# Side-chain swaps in a minibinder against a phospholipase

The site on this phospholipase posed a problem of mixed chemistry. Leucines and aromatic rings lay among charged side chains and exposed backbone, spread over helices and loops. A binder had to cover the greasy surfaces without stranding their polar neighbours.

Target sequence: MTKAQKIKKLASLSGNSGASRDRWHAALTQHLQGKAAIKKYRFDWGTDYCSGAPEKIAGGYNFTFSCYRHDFGYRNYKKTVGKKAFKKSHKARIDKAFYTDMKSACGAKFWADPYTPSQRKKLKAACLKTAKKYYEAVVAVG

Starting minibinder, 82 residues: SEVEANEKLLRLAKNYEAFLERGLASIRRKKAALIAAGKDAPEDGGYTLAELSVYERIYTEDLRMTRWVIKAAKERLAKQAQ

This is the structural model for those sequences.
């Protein structure tokens, strides 16, 4: 496995898109299963998840996988290309992917009764505000 | 530890599975009621049939993926306990 092949795979799993998020979920499943197809890349699957922040929001908002994919991008790019190259060329995209993942999770929430349309809009806005706060925190720590 | 991280993943995924199952049941009940009434929207400003169909697709796919993660995490934890 060349470094270039590993970087190509890493970019495929850490991109700012729903397709990349889906590929990452499949890769996580393969990792848990011990599949050779993902083991050959020797990725670091360590994570602190959402590091002292709530990982789920009442009623099923779930930032756990958003935080994990963000950690995955950070850990594996730092190890593969070094801290300098990571900060210069990859961090901003990985932070934006984190924000996109969280916004998608906020948008996917179905609110069962008794919530009115106005209440559902307010609850979604609160979720998006939390997502923005988490995004700004990772950008600032930088 | 990896075992602790996998145990947390399993707990979080099971909680999400339960959430998705409850939501999907409610979505399907609301769809059935609209279809039986010959309506595409409720009078009270609730979810339309089109919106419910979107959420049904989202929840169905997320549930399938979440169950896959649960199965994989259980198998890995069992292997780690040997």
């Amino acid at each position: 496995m060349t470094k270039a092949q590993k970087i190509k795979k890493l970019a495929s799993l850490s991109g700012n898109s729903g397709a990349s998020r889906d590929r990452w979920h499949a890769a996580l499943t393969q990792h848990l299963q011990g599949k050779a197809a993902i083991k050959k890349y020797r990725f670091d699957w360590g994570t602190d998840y959402c590091s002292g922040a709530p990982e789920k929001i009442a009623g099923g908002y779930n930032f756990t996988f958003s935080c994990y994919r963000h950690d995955f991008g950070y850990r594996n790019y730092k190890k593969t290309v070094g801290k300098k190259a990571f900060k210069k060329s990859h961090k901003a995209r990985i932070d934006k992917a984190f924000y996109t993942d969280m916004k998608s999770a906020c948008g996917a929430k179905f609110w069962a009764d008794p919530y009115t349309p106005s209440q559902r809009k307010k609850l979604k806005a609160a979720c998006l505000k939390t997502a923005k706060k988490y995004y700004e925190a990772v950008v600032a720590v930088g | 530890s990896e075992v602790e991280a996998n145990e947390k993943l399993l707990r979080l995924a099971k909680n999400y599975e339960a959430f998705l199952e409850r939501g999907l049941a409610s979505i399907r009940r609301k769809k059935a009621a609209l279809i039986a009434a010959g309506k595409d929207a409720p009078e009270d400003g609730g979810y339309t049939l089109a919106e419910l169909s979107v959420y049904e697709r989202i929840y169905t796919e997320d549930l399938r993926m979440t169950r896959w993660v649960i199965k994989a995490a259980k198998e890995r934890l069992a292997k780690q306990a040997q």

The binder met the site with two helices and the loop between them. Each variant carried one swap and was compared with the working design, the best one up to that point. All structures and all changes in binding were computed, not measured.

## Ala72Ser

The complex with the binder bearing Ala72Ser was predicted to be far looser than the starting one. Ala72, on the binder's second helix, had rested against target Leu32, and the serine variant could not be placed reliably. A hydroxyl pressed against a leucine gives up water without finding a new partner, which may explain the cost of so small a swap. Alanine stayed.

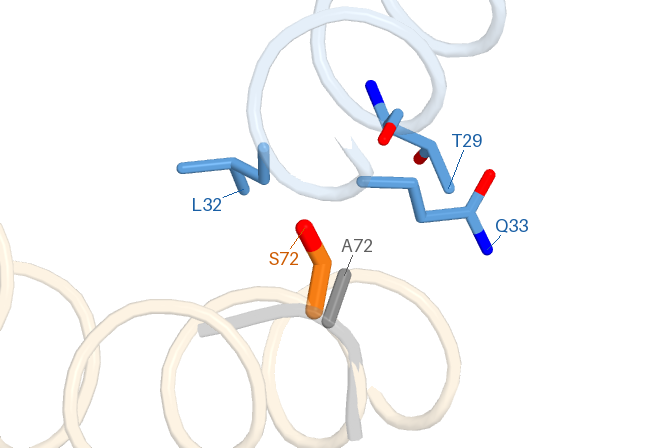
Ala72Ser laid onto the earlier design's pose, with the old side chain gray, the new one orange, and target Thr29, Leu32 and Gln33 blue. Throughout, dashed lines are the polar contacts of just the one model drawn; the text goes by what most predictions agree on, which may be fewer bonds.

## Tyr47Leu

Tyr47Leu was likely a major setback. From the binder's loop, Tyr47 had lain against target Phe110 and Arg120, hydrogen bonding to that arginine and to the backbone of target Trp111. With leucine, no dependable pose emerged. Leucine is shorter and has neither ring nor hydroxyl, so it probably gave up both packing and hydrogen bonds. The swap was dropped.

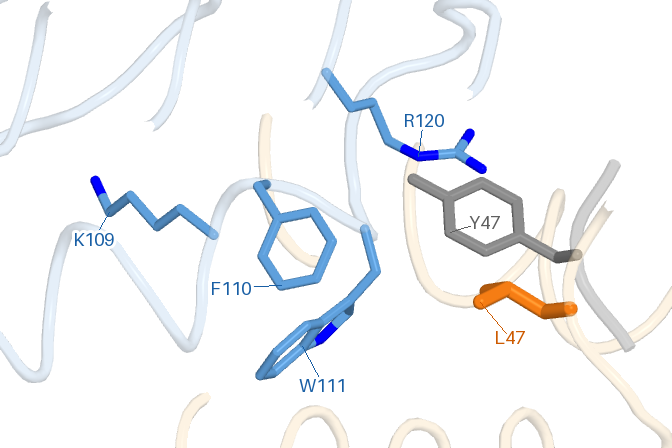
Tyr47Leu with target Lys109, Phe110, Trp111 and Arg120.

## Tyr47Phe

The Tyr47Phe change hurt predicted binding severely. Phenylalanine retained the ring that had met target Phe110 and Arg120, yet the binder's placement again became uncertain. Only the hydroxyl had been removed, which suggested that its hydrogen bonds were central to holding this loop on the target. The working design kept tyrosine.

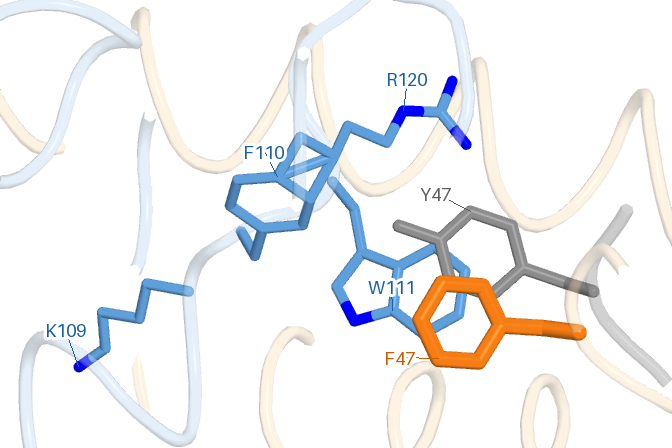
Tyr47Phe beside target Lys109, Phe110, Trp111 and Arg120.

## Arg76Val

With Arg76Val, the binder was expected to bind less tightly. Near the end of the second helix, Arg76 had hydrogen bonded to the backbone of target His31 and leaned on target Leu32. The variant had no well-defined pose and was set aside. A valine side chain cannot donate a hydrogen bond, and the design at this stage may have depended on that tether.

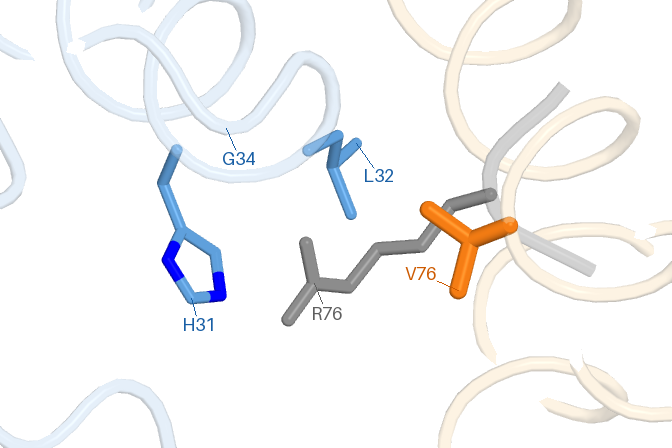
Arg76Val near target His31, Leu32 and Gly34.

## Asn6Lys

Asn6Lys, when placed in the working design, shifted predicted binding sharply for the worse. Asn6, early in the binder's first helix, had only grazed target Leu32, and the lysine variant gave no trustworthy pose. So faint a contact did not explain so large a loss. Asparagine was retained.

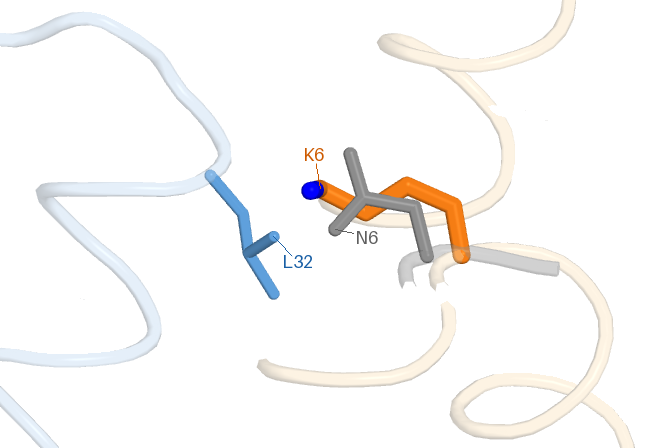
Asn6Lys next to target Leu32.

## Leu12Phe

In a word, the prediction for Leu12Phe was worse, and by a wide margin. Leu12 on the first helix had sat against target Thr64, while the variant could not be positioned with any certainty. Both side chains are hydrophobic, so shape was the likelier problem: a broad, rigid ring may not fit where leucine did. The starting sequence remained the working design.

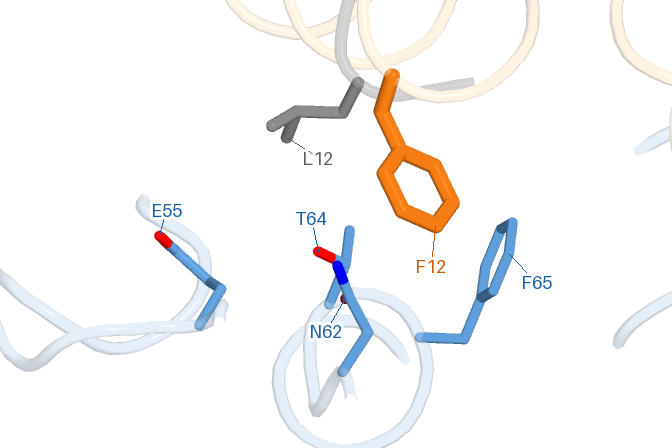
Leu12Phe among target Glu55, Asn62, Thr64 and Phe65.

## Trp68Glu

The target was predicted to form a tighter complex with the binder bearing Trp68Glu. On the second helix, Trp68 had only brushed target Thr29 and Gln33, and glutamate kept just a light touch on Thr29. No new contact accounted for the gain. One possibility was that a mostly exposed position suited a charged, helix-friendly residue better than a large ring with little to cover. Glu68 entered the working design.

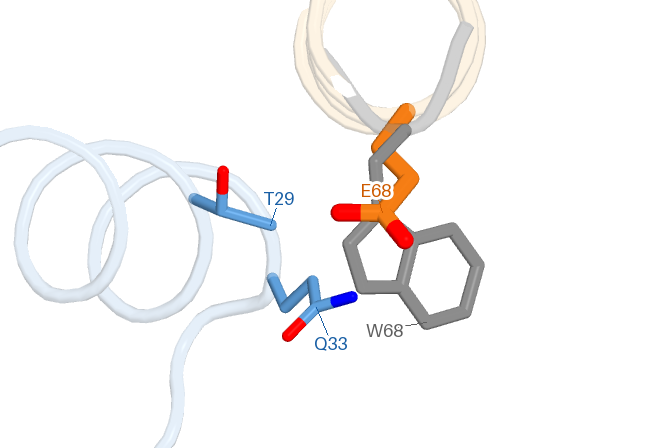
Trp68Glu with target Thr29 and Gln33.

## Tyr47Met

Tyr47Met was predicted to be a large step backward. Methionine still reached target Phe110, but the contacts with target Arg120 and the Trp111 backbone were gone. Elsewhere, binder Ser26 and Lys30 came off Phe110, and binder Tyr59 lost its hydrogen bond to that residue's backbone.

New packing between binder Leu12 and target Glu55, and a salt bridge from binder Arg29 to target Asp113, did not compensate. The tyrosine appeared to help seat its neighbours as well as itself, and it stayed.

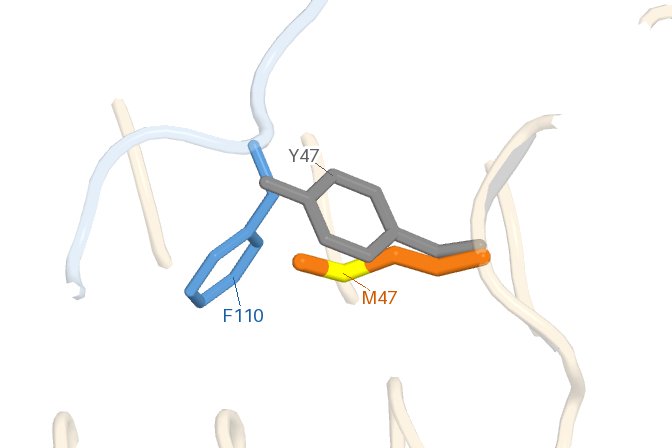
Tyr47Met beside target Phe110, with the old binder laid onto the new pose.

## Leu9Tyr

The Leu9Tyr swap badly damaged computed binding. Leu9, on the first helix, had nestled among target Leu32, Tyr49 and Phe65 in the starting design. With tyrosine, the binding pose was left unresolved. This hydrophobic patch probably had neither room for the ring nor a partner for its hydroxyl, and the swap was discarded.

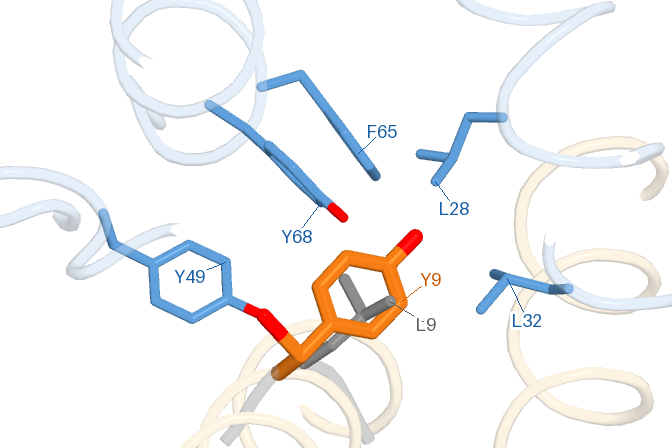
Leu9Tyr among target Leu28, Leu32, Tyr49, Phe65 and Tyr68.

## Leu9Ile

With Leu9Ile, the binder was expected to hold the target far less tightly. Once more, no reliable pose replaced leucine's fit in the hydrophobic patch. Isoleucine matches leucine in size and greasiness, but it branches nearer the backbone, which limits its orientations on a helix. Together with the tyrosine result, this suggested that the patch selected for shape. Leucine was kept.

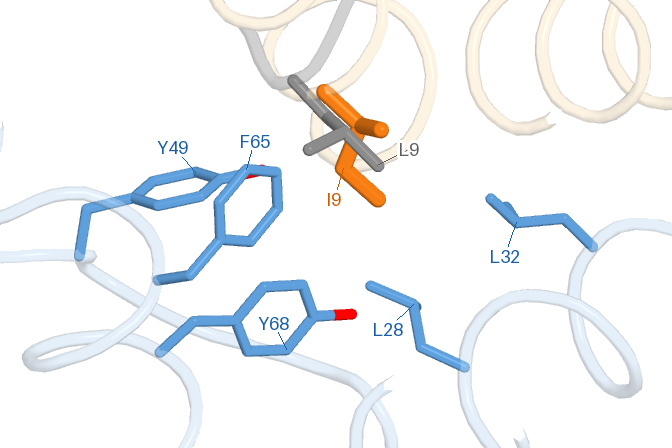
Leu9Ile with target Leu28, Leu32, Tyr49, Phe65 and Tyr68.

## Glu61Lys

Placed in the working design, Glu61Lys shifted modelled binding favorably. Glu61 on the second helix had made no lasting contact with the target, whereas lysine formed a salt bridge with target Asp22. Reversing the charge plausibly did two jobs, removing a repulsion between acids and adding an attraction. Lys61 was carried forward with Glu68.

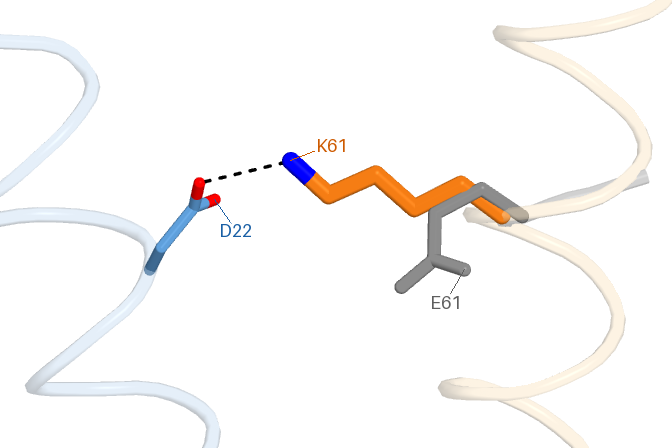
Glu61Lys and target Asp22.

## Tyr55Phe

The word for Tyr55Phe, as predicted, was neutral. At this second-helix position, either ring lay against target Ala108, Lys109 and Phe110. The ring therefore seemed to do the work, in contrast to binder position 47, where removing the same hydroxyl had been costly. With no gain from the swap, Tyr55 remained.

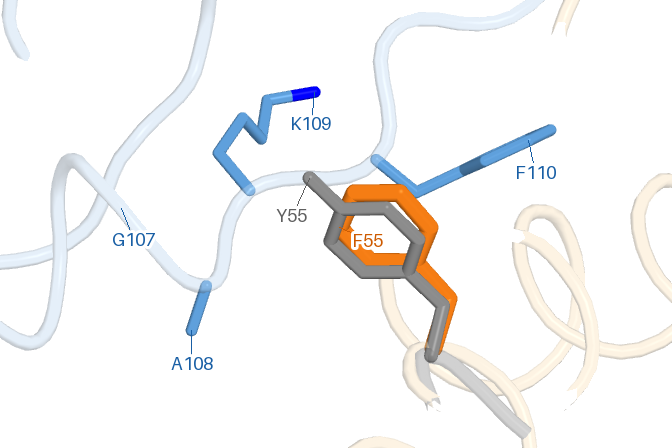
Tyr55Phe alongside target Gly107, Ala108, Lys109 and Phe110.

## Val69Leu

The complex carrying Val69Leu was computed to be tighter than that of the working design. Val69 on the second helix had scarcely reached target Thr29 and Leu32. Leucine, one carbon larger, settled against both, and also against target His25, Leu28 and Phe65. Nearby, binder Leu9 traded its contact with target Tyr49 for one with Leu28.

The longer side chain probably filled space that valine had left open, and leucine's greater preference for helices may have helped. Leu69 joined the working design.

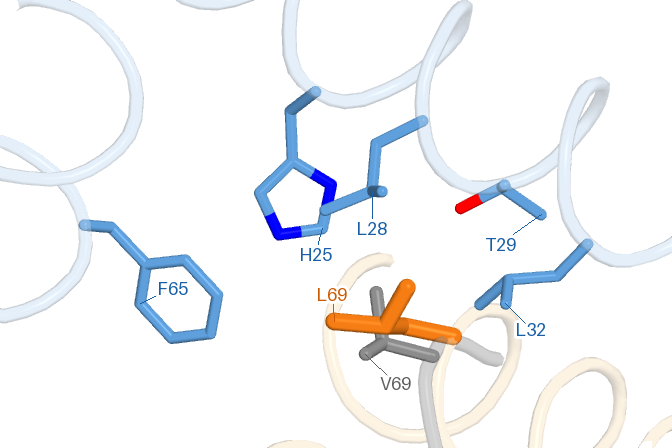
Val69Leu among target His25, Leu28, Thr29, Leu32 and Phe65.

## Leu9Ile, revisited

Leu9Ile was likely a setback in the updated design too, though a milder one than before. Leucine had contacted target Leu28, Leu32 and Phe65, while isoleucine held only Leu32, supporting the idea that its branching fitted the patch poorly. Binder Lys61 and Leu69 had both arrived since the earlier attempt, so neither alone could be credited with softening the loss. Leu9 stayed.

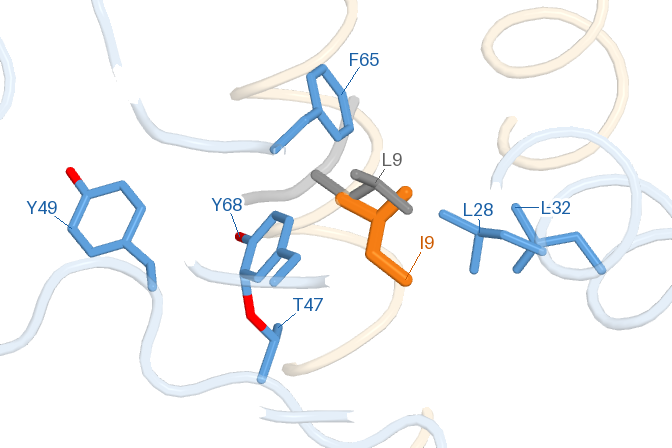
Leu9Ile near target Leu28, Leu32, Thr47, Tyr49, Phe65 and Tyr68.

## Gly46Tyr

The Gly46Tyr change was neutral for predicted binding. Gly46, in the binder's loop, had skimmed target Pro117 and Arg120, and tyrosine made fuller contact with Pro117. Aromatic rings often pair well with proline, but any benefit here may have been offset by the loss of glycine's backbone freedom. The swap was not adopted.

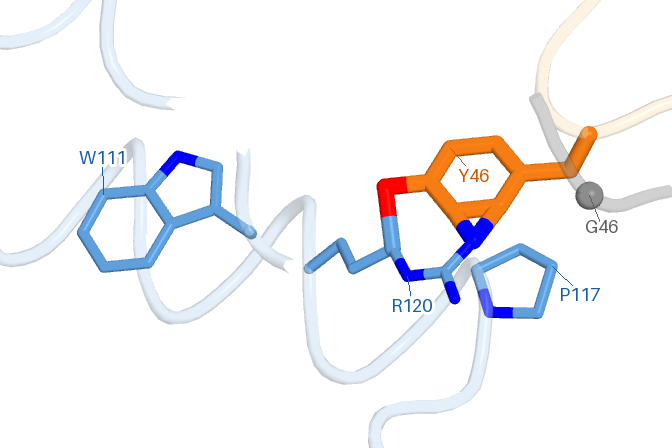
Gly46Tyr with target Trp111, Pro117 and Arg120.

## Gly23Val

With Gly23Val, much weaker binding was expected. Gly23 on the first helix had lightly touched target Phe110, while valine instead grazed target Lys109, and binder Ile27 and Lys30 both lost their packing against Phe110. The absence of a side chain had probably left room for that ring.

Contacts also changed farther along the helix. Binder Ala5 gained a backbone hydrogen bond to target Tyr49, binder Lys8 formed a salt bridge with target Glu55, and binder Leu9 exchanged target Leu32 for target Tyr68. These did not rescue the variant, and glycine was retained.

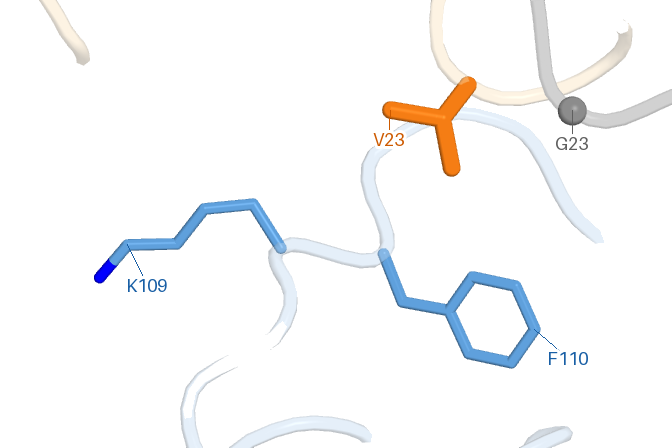
Gly23Val beside target Lys109 and Phe110.

## Asn15Leu

Asn15Leu, introduced into the working design, moved predicted binding in an unfavorable direction. Asn15 on the first helix had lacked a steady partner, and leucine found one in target Tyr61. Binder Ala5 and Leu9 also picked up contacts with target Tyr49. However, Leu9 left target Leu32, and binder Met65 left target Asp22. The new packing may have drawn the binder out of a better seat, and Asn15 was kept.

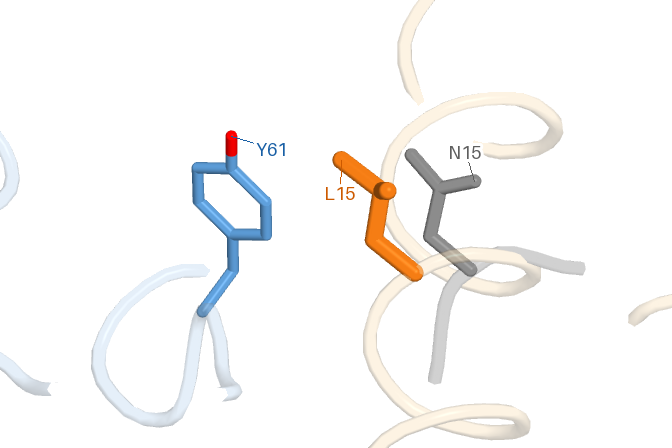
Asn15Leu next to target Tyr61.

## Arg76Val, revisited

Summed up in a word, the forecast for Arg76Val this time was neutral. Valine lost the hydrogen bond to the backbone of target His31 but maintained contact with target Leu32. The same swap had been unfavorable in the starting design, so the three adopted swaps may have made that bond dispensable, although no variant isolated which mattered. Arg76 stayed.

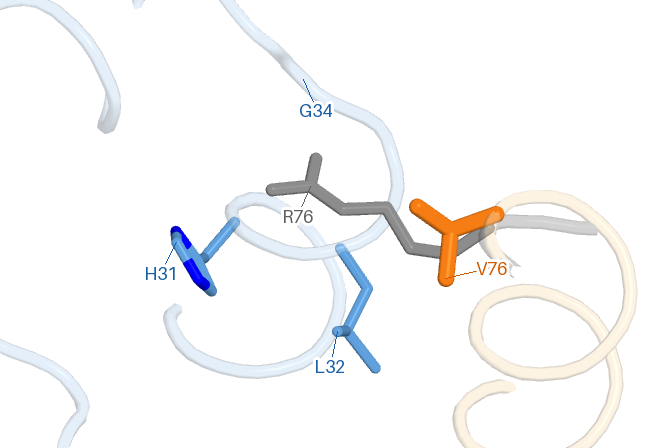
Arg76Val with target His31, Leu32 and Gly34.

## The final design

The best design overall was Glu61Lys/Trp68Glu/Val69Leu, with all three swaps on the second helix. It was predicted to bind far better than the start, and its interface was modelled with confidence.

Final sequence: SEVEANEKLLRLAKNYEAFLERGLASIRRKKAALIAAGKDAPEDGGYTLAELSVYERIYTKDLRMTRELIKAAKERLAKQAQ

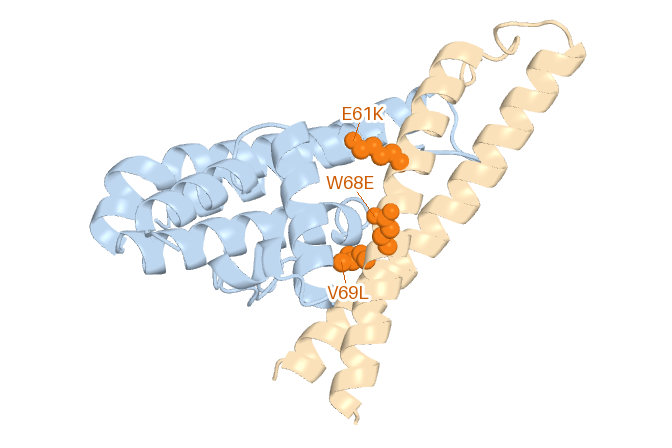
The whole final complex, with the target pale blue, the binder pale orange, and the Glu61Lys/Trp68Glu/Val69Leu side chains as orange spheres.

## What this target wanted from a binder

The predictions favored a close fit at two hydrophobic regions. Around target Phe110, binder Ile27, Lys30, Tyr47, Leu52, Tyr55 and Tyr59 supplied the packing. Position 47 called for tyrosine, apparently for its hydrogen bonds to target Arg120 and the Trp111 backbone, whereas either tyrosine or phenylalanine served at 55. Glycine at binder position 23 seemed to preserve the room this cluster needed.

At the patch formed by target Leu28, Leu32 and Phe65, the predictions favored leucine at binder positions 9 and 69 and a small, nonpolar alanine at 72. Around that patch, they preferred binder Leu12 against target Thr64, lysine at binder position 61 opposite target Asp22, and glutamate over tryptophan at binder position 68. Binder Arg76 mattered in the starting design but was replaceable by valine in the final one.

The binder swaps to avoid, by these predictions, were branching near the backbone at 9, 23 or 69, aromatic bulk at 9 or 12, a hydroxyl added at 72 or removed at 47, and lysine at 6. Extra hydrophobic contact at the margins gave no predicted gain at 46 and a loss at 15, so a new contact was best judged alongside whatever it displaced.